The target is a signal transduction histidine kinase dimerisation/phosphoacceptor domain-containing protein from Candidatus Marinimicrobia.

Target sequence: MNNSSKSEENSISAEEHVSFVKLAQKVSHDLNNILFPILTGSELILENQSDKELIRECASDINEAVEKAIKILNDFIAKTQSITTKRNL

Starting nanobody binder, numbered sequentially along the chain: QVQLQESGGGLVQAGGSLRLSCVASGRIDDHVTMVWFRQAPGKERKFVAAIIRGSTYYAESVKGRFTISRDNAKNTVHLQMNSLKPEDTAVYYCHSWDRSTQEVYWGKGTQVTVSS

The two are predicted to dock like this:
Amino acid sequence: MNNSSKSEENSISAEEHVSFVKLAQKVSHDLNNILFPILTGSELILENQSDKELIRECASDINEAVEKAIKILNDFIAKTQSITTKRNL
Amino acid sequence: QVQLQESGGGLVQAGGSLRLSCVASGRIDDHVTMVWFRQAPGKERKFVAAIIRGSTYYAESVKGRFTISRDNAKNTVHLQMNSLKPEDTAVYYCHSWDRSTQEVYWGKGTQVTVSS
């Protein structure tokens, strides 16, 4: 059934499955590395609202983390769209 | 790569003291923000204390009772907890945020139980 040539147009090979799992694992790991700085920065701000220097530093860290998260998601979307386009042709 | 390991938790009576330690497997520099969080049963994880570039910050509920400190030579962060109250009962987590590499690490937590 899952031969290497013609059937690949309508099925996922073992190699494609492993590649997708690796991509998903990397995206999950990268997002977790970004989301926790956002959580930490926001909680520091909430607990120390009179410390302008801390607030500025935490806000800058949050903004940088959000920009990285956007890039991670855009790269992921592009990779999954490449897969979808290949299959719909 | 940094791994964090907490220790020093246990059972203590109200009014007592405990000293938590968080040992990092790699060097922690001034670019690394170190934070203690705690999670009481059935509650969300809450901020306790942080050390950022040598400055210390505390949640209002622990100010004057808890002290965070860093020993860079031993790659260790401490949380000295005095005048403990039953509401301090929680799992305490060490957390690091390396701003130079953007790496984030968490420890597995250490249980603190304060009995009345």

All structures and binding outcomes described here come from computation, and none has been measured.

What happens when T56L puts leucine in place of Thr56, in the binder's CDR2 loop? The edit is predicted to be tolerated, with about the same outcome as the starting design. Thr56 has no consistent contact with the target, so trading its small polar side chain for a hydrophobic one may have little to disturb. The mutant cannot be placed reliably on the target, which leaves the role of Leu56 unknown. The starting design remains the parent sequence.

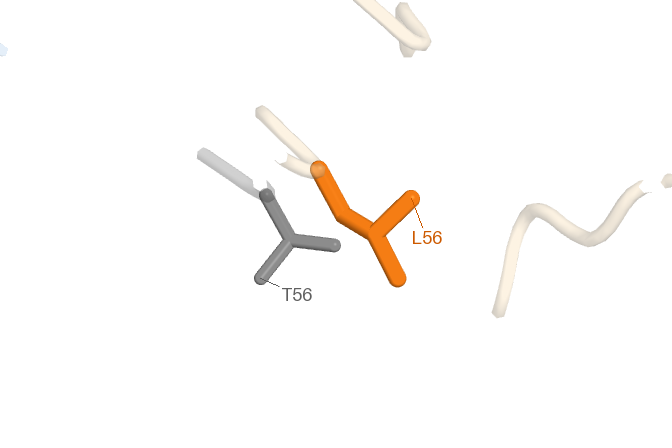
The T56L site has no target residue near enough to draw; in the close-ups, the old side chain is gray, the new one orange and target residues blue. Dashes in these pictures mark polar contacts in a single prediction; the text counts only contacts that most of the models share.

How does the binder respond to S100T, in CDR3? Predicted binding is essentially unchanged. Threonine keeps the hydroxyl of serine and adds a methyl group, a modest difference at a position that makes no lasting contact with the target. This mutant also lacks a trustworthy pose, so nothing can be said about what Thr100 touches. The edit is not kept.

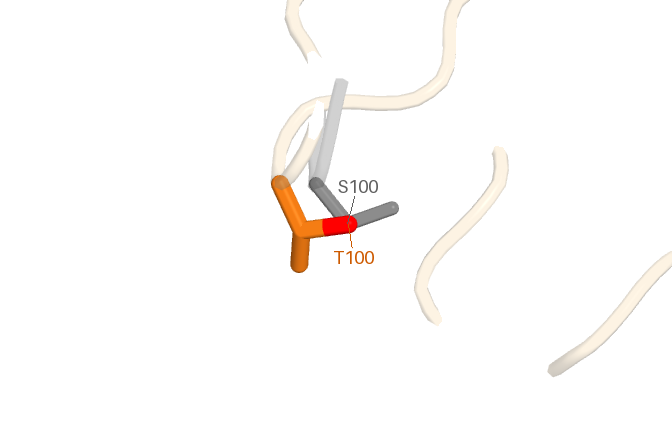
The S100T site, with no target residue close enough to be shown.

What does Q102Y, also in CDR3, do? It is predicted to be tolerated, with no clear gain. The binder's Gln102 hydrogen-bonds to the target's Glu64 and rests against its Lys68. Tyr102 keeps the packing on Lys68 but gives up the hydrogen bond. Either that bond contributes little, or a ring lying along the lysine's hydrocarbon stem makes up for it. The parent sequence keeps Gln102.

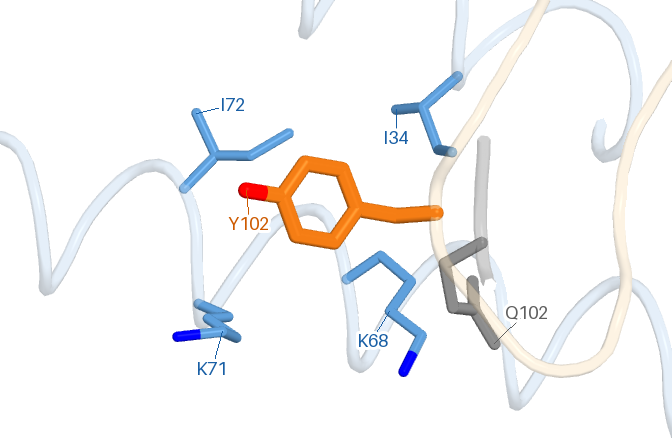
Q102Y, with the old binder laid onto the new pose, beside target residues Ile34, Lys68, Lys71 and Ile72.

What follows from I52Y, which replaces an aliphatic CDR2 side chain with an aromatic one? The mutant is a better predicted binder. Ile52 only grazes the target's Leu44 and Leu54. Tyr52 packs against both leucines as well as the target's Glu57 and Cys58, and it hydrogen-bonds to Asp61 and the backbone of Glu57. Next to it, the binder's Arg53 gains packing on the target's Glu57 and a salt bridge to Asp61.

Tyrosine probably suits this spot because the surface has a mixed character: the ring can cover exposed leucines while the hydroxyl reaches polar groups beside them. I52Y joins the parent sequence.

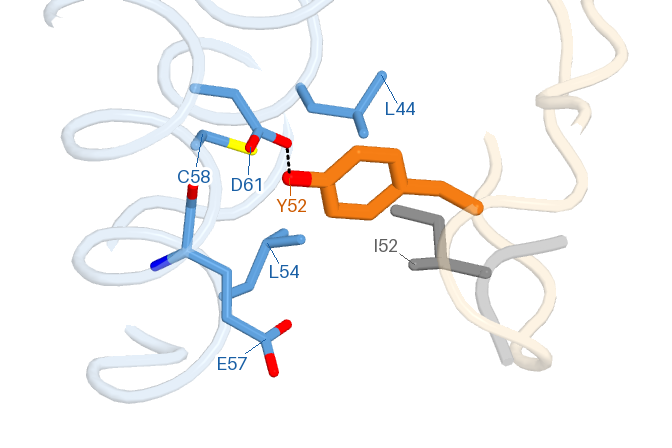
I52Y among the target's Leu44, Leu54, Glu57, Cys58 and Asp61.

How does H95Y, at the base of CDR3, compare with this parent sequence? It is predicted to be tolerated, performing about equally. The binder's His95 makes only glancing contact with the target's Phe36 and Thr40, whereas the larger Tyr95 packs against Phe36. Bringing aromatic rings together is often favorable, but here the added contact yields no evident benefit. His95 stays.

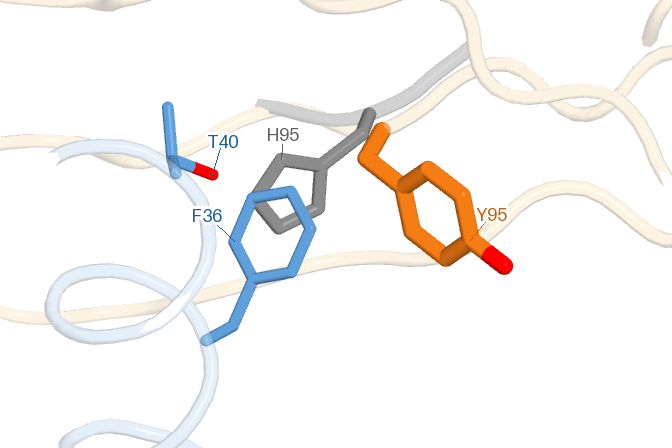
H95Y near the target's Phe36 and Thr40.

What is the effect of T33K, which introduces a long, positively charged side chain into CDR1? It is predicted to be strongly advantageous. Thr33 has no steady hold on the target, while Lys33 reaches far enough to pack on the target's Leu44. The surrounding interface adjusts too. The binder's Val35 now packs on the target's Thr40, and the binder's Tyr57 on the target's Glu47. Binder Tyr52 gains a hydrogen bond to target Glu57, while losing its bonds to that residue's backbone and to Asp61, along with its packing on Cys58.

Lysine's hydrocarbon stem can cover a leucine, and its charge plausibly suits this acidic face of the target, although no salt bridge from Lys33 appears in this mutant. The gain may come partly from the rearranged neighbors. The parent sequence now carries I52Y and T33K.

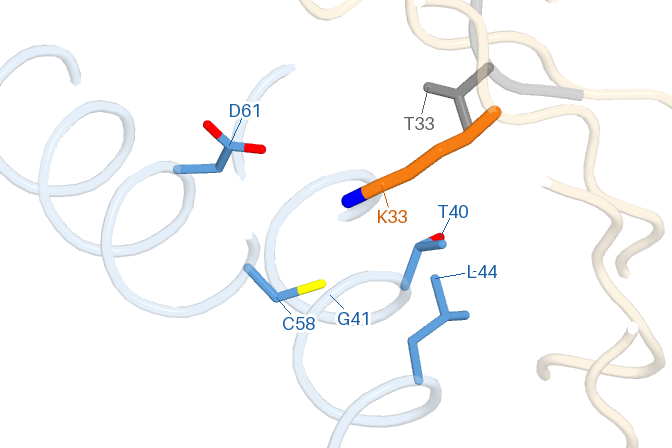
T33K with the target's Thr40, Gly41, Leu44, Cys58 and Asp61.

With Lys33 in place, what does the reversal Y52I do? It makes a much poorer predicted binder. The binder's Tyr52 packs on the target's Leu44, Leu54 and Glu57 and hydrogen-bonds to Glu57, but Ile52 merely brushes these residues. The binder also loses the packing of its Lys33 on target Leu44, the packing of its Tyr57 on target Glu47, and the salt bridge from its Lys63 to Glu47.

New contacts form, from the binder's Phe37 to the target's Thr40 and from the binder's Arg99 to the target's Ser60 and Glu64, without making up the loss. Lys33 therefore does not substitute for the tyrosine, which may help hold its neighbors against the target. Tyr52 is retained.

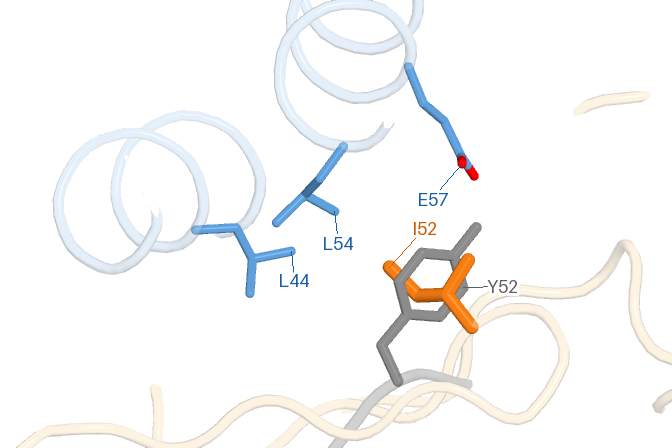
Y52I beside the target's Leu44, Leu54 and Glu57.

What comes of A50L, at the start of CDR2? This edit is predicted to be severely damaging. The binder's Ala50 lies just within reach of the target's Leu44, so a larger hydrophobic residue could in principle improve the packing. The leucine mutant has no dependable pose, however. Crowding is a possible cause, though there are no contacts to confirm it. The parent sequence is unchanged.

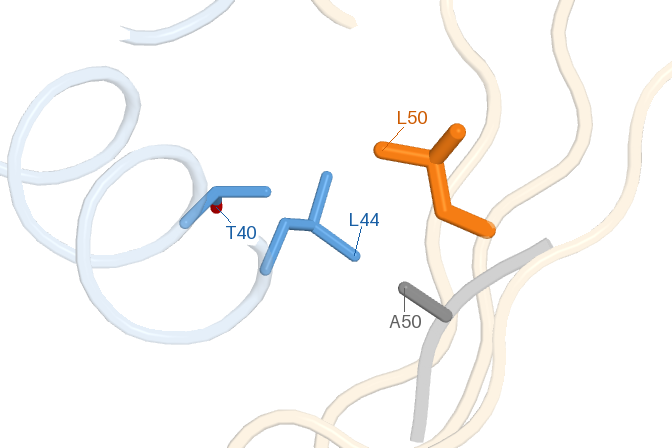
A50L near the target's Thr40 and Leu44.

How does A50V, a smaller step up in size, fare? It is a far poorer predicted binder than the parent sequence. Val50 does pack on the target's Thr40 and Leu44, where alanine only skims Leu44. The target's Thr40 also gains a hydrogen bond from the binder's Lys33 and packing from its Phe47, and binder Tyr57 hydrogen-bonds to target Glu43.

In exchange, the binder's Arg45, Phe47 and Tyr52 lose their packing on the target's Phe36, Glu43 and Glu57, respectively. The extra bulk seems to shift how the binder sits, so that local gains cost contacts across the interface. Ala50 is kept.

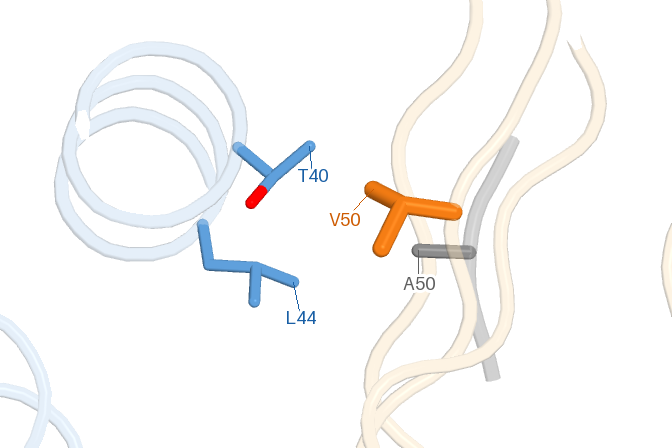
A50V next to the target's Thr40 and Leu44.

What about V104I, which lengthens a CDR3 side chain by one carbon? The edit is predicted to be damaging. The binder's Val104 packs on the target's Asn33 and Pro37, and Ile104 packs on the same residues. The contacts do not explain the decline, though they show that the added carbon finds no new partner. Valine remains in the parent sequence.

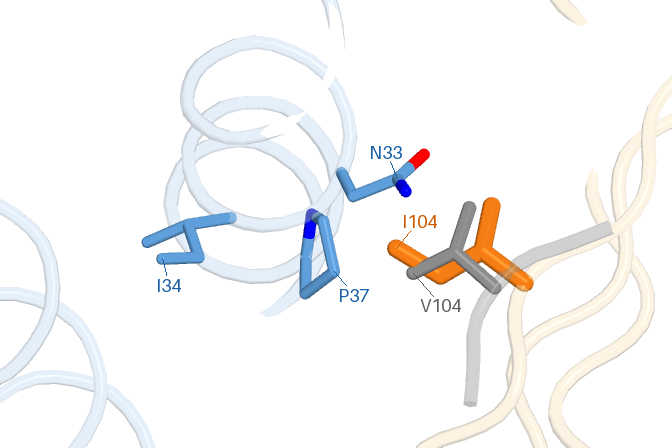
V104I with the target's Asn33, Ile34 and Pro37.

What happens when A50P places a proline in CDR2? The mutant is a much poorer predicted binder. Alanine's light touch on the target's Leu44 gives way to a complex too uncertain to interpret. Proline removes a backbone hydrogen-bond donor and can distort a strand, but it is also bulkier than alanine, as leucine and valine are. A shortage of room is the simplest inference that fits all three, and Ala50 stays.

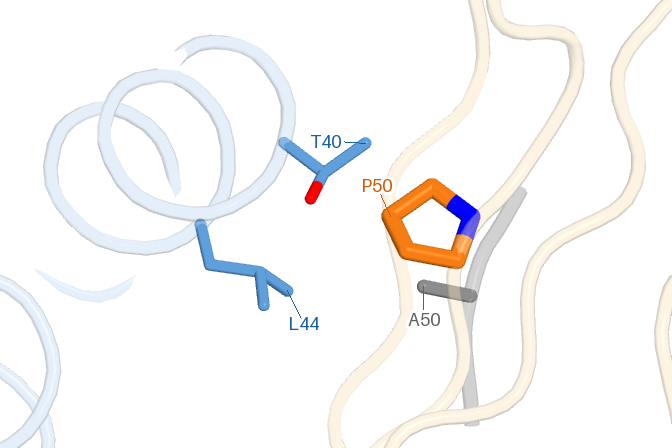
A50P alongside the target's Thr40 and Leu44.

How does the binder take R53S, in CDR2? The prediction is that it is highly damaging. The binder's Arg53 forms a salt bridge with the target's Glu57, and serine has neither the charge nor the length to reproduce it. No reliable pose emerges for the mutant, so the lost charge pairing is a likely explanation that cannot be checked. The parent sequence keeps Arg53.

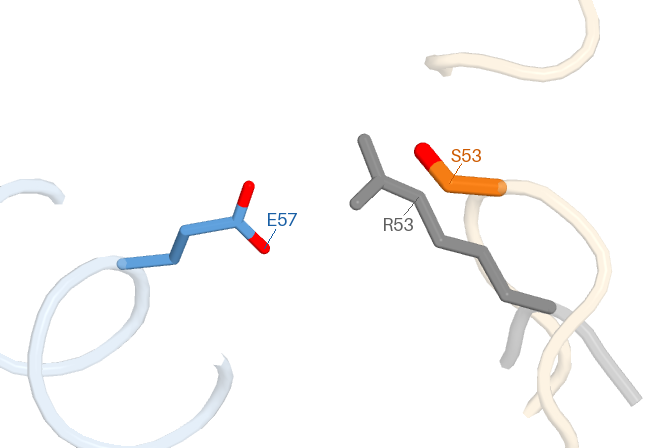
R53S and the target's Glu57.

What does H95L, exchanging a CDR3 ring for a branched aliphatic group, bring? It gives a far poorer predicted binder. In the parent sequence, His95 lightly touches the target's Phe36 and Pro37, and Leu95 retains only a faint contact with Phe36. The binder's Gln102 gains a hydrogen bond to the target's Glu64.

These small differences do not account for so large a drop. Since tyrosine is tolerated here in an earlier parent sequence, the position may need a flat ring with a polar group, perhaps to support the shape of CDR3. The edit is discarded.

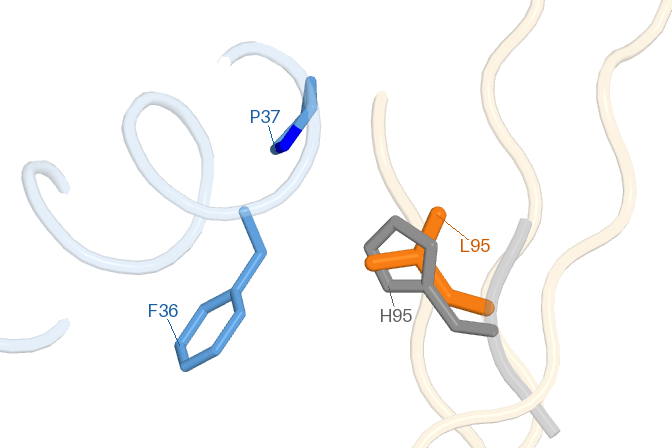
H95L near the target's Phe36 and Pro37.

What is the result of Y57L, in CDR2? It is predicted to be very damaging. The binder's Tyr57 lies against the target's Leu44, Glu47 and Leu54, a surface that is partly hydrophobic and partly charged. Leucine could match the hydrophobic part but offers no hydrogen-bonding group to the rest. That reading is tentative, because the mutant's placement on the target is unresolved. The edit is not carried forward.

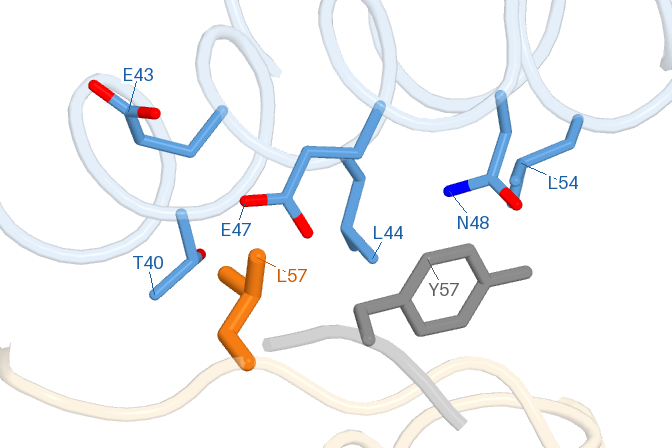
Y57L with the target's Thr40, Glu43, Leu44, Glu47, Asn48 and Leu54.

How does R99M, which swaps a charged CDR3 side chain for a long neutral one, turn out? The mutant is a much poorer predicted binder. The binder's Arg99 both packs against and forms salt bridges with the target's Glu57 and Asp61. Methionine could supply some of the packing but none of the charge. Although the mutant has no convincing pose, the result suggests that this acidic patch needs a positive partner. Arg99 is retained.

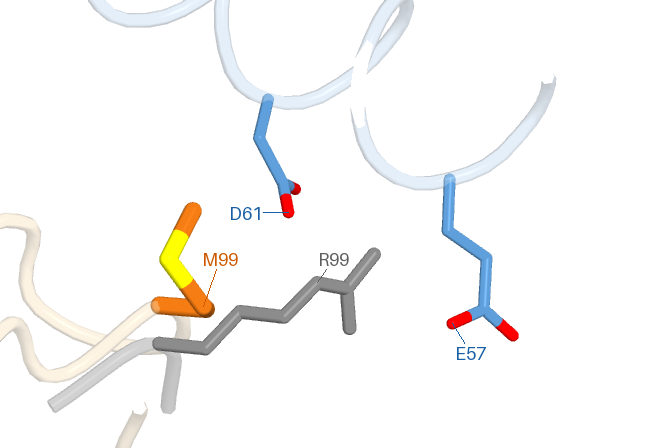
R99M beside the target's Glu57 and Asp61.

What happens when Y57S puts a small polar residue into CDR2? The edit is predicted to be advantageous. The binder's Tyr57 packs on the target's Leu44, Glu47 and Leu54. Ser57 gives up Leu54, keeps Leu44 and Glu47, and adds both packing on the target's Glu43 and a hydrogen bond to its backbone.

Nearby, the binder's Ala50 now packs on target Leu44, binder Arg53 gains a salt bridge to target Glu53, and the backbone of binder Thr56 hydrogen-bonds to target Asn48. The target's Glu57 loses its packing with the binder's Tyr52 and its salt bridge with the binder's Arg99. Serine may let CDR2 settle closer to the helix. Being smaller than tyrosine is not enough, given the leucine result, so the hydroxyl shared by serine and tyrosine may matter too. Y57S is kept.

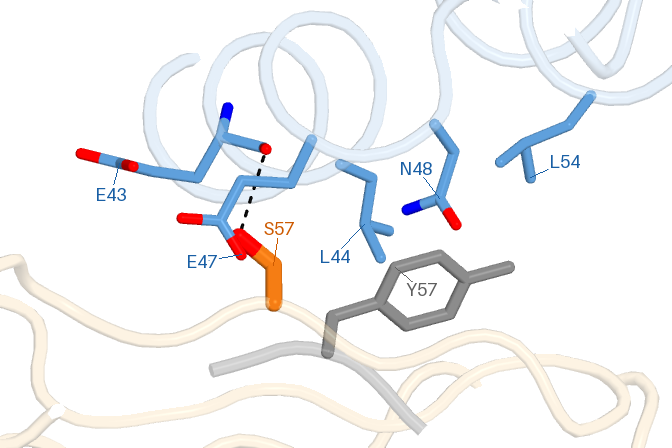
Y57S among the target's Glu43, Leu44, Glu47, Asn48 and Leu54.

The best design overall combines T33K, I52Y and Y57S. It is a far better predicted binder than the starting design, and its modelled interface is of moderate confidence.

Final sequence: QVQLQESGGGLVQAGGSLRLSCVASGRIDDHVKMVWFRQAPGKERKFVAAIYRGSTSYAESVKGRFTISRDNAKNTVHLQMNSLKPEDTAVYYCHSWDRSTQEVYWGKGTQVTVSS

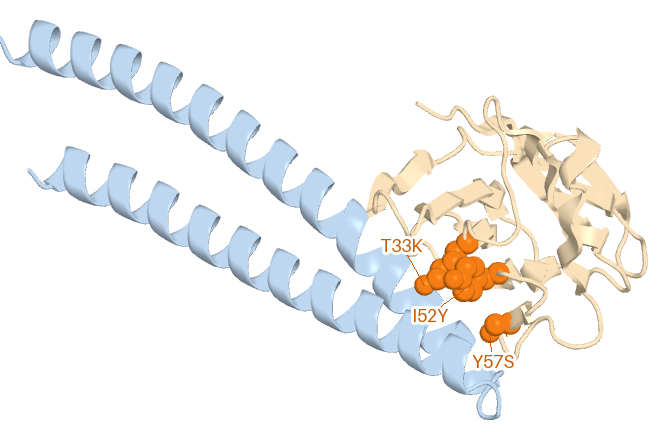
The whole final complex, with the target in pale blue, the binder in pale orange and the side chains that differ from the start as orange spheres.

The predictions favor a binder that covers the target's exposed Leu44 and Leu54 while answering the acidic residues around them. On the binder, that means tyrosine at position 52 for combined packing and hydrogen bonding, a small hydroxyl-bearing serine at 57, and an alanine at 50. It also means long, positive side chains. In the final model, the binder's Lys33 packs on the target's Leu44 and pairs with Asp61, its Arg53 pairs with the target's Glu53 and Glu57, and its Arg99 pairs with the target's Asp61.

Further along the target, Asn33, Phe36 and Pro37 are covered by a group of binder residues that includes His95, Trp97, Val104 and the framework's Phe37, Arg45 and Trp106. Of these, only positions 95 and 104 are tested, and the predictions favor a polar ring at the first and valine at the second. The edits tried at binder positions 56, 100 and 102 make little predicted difference. What the predictions disfavor is extra bulk at 50 or 104, loss of the arginine at 53 or 99, and the purely aliphatic side chains tried at 52, 57 and 95.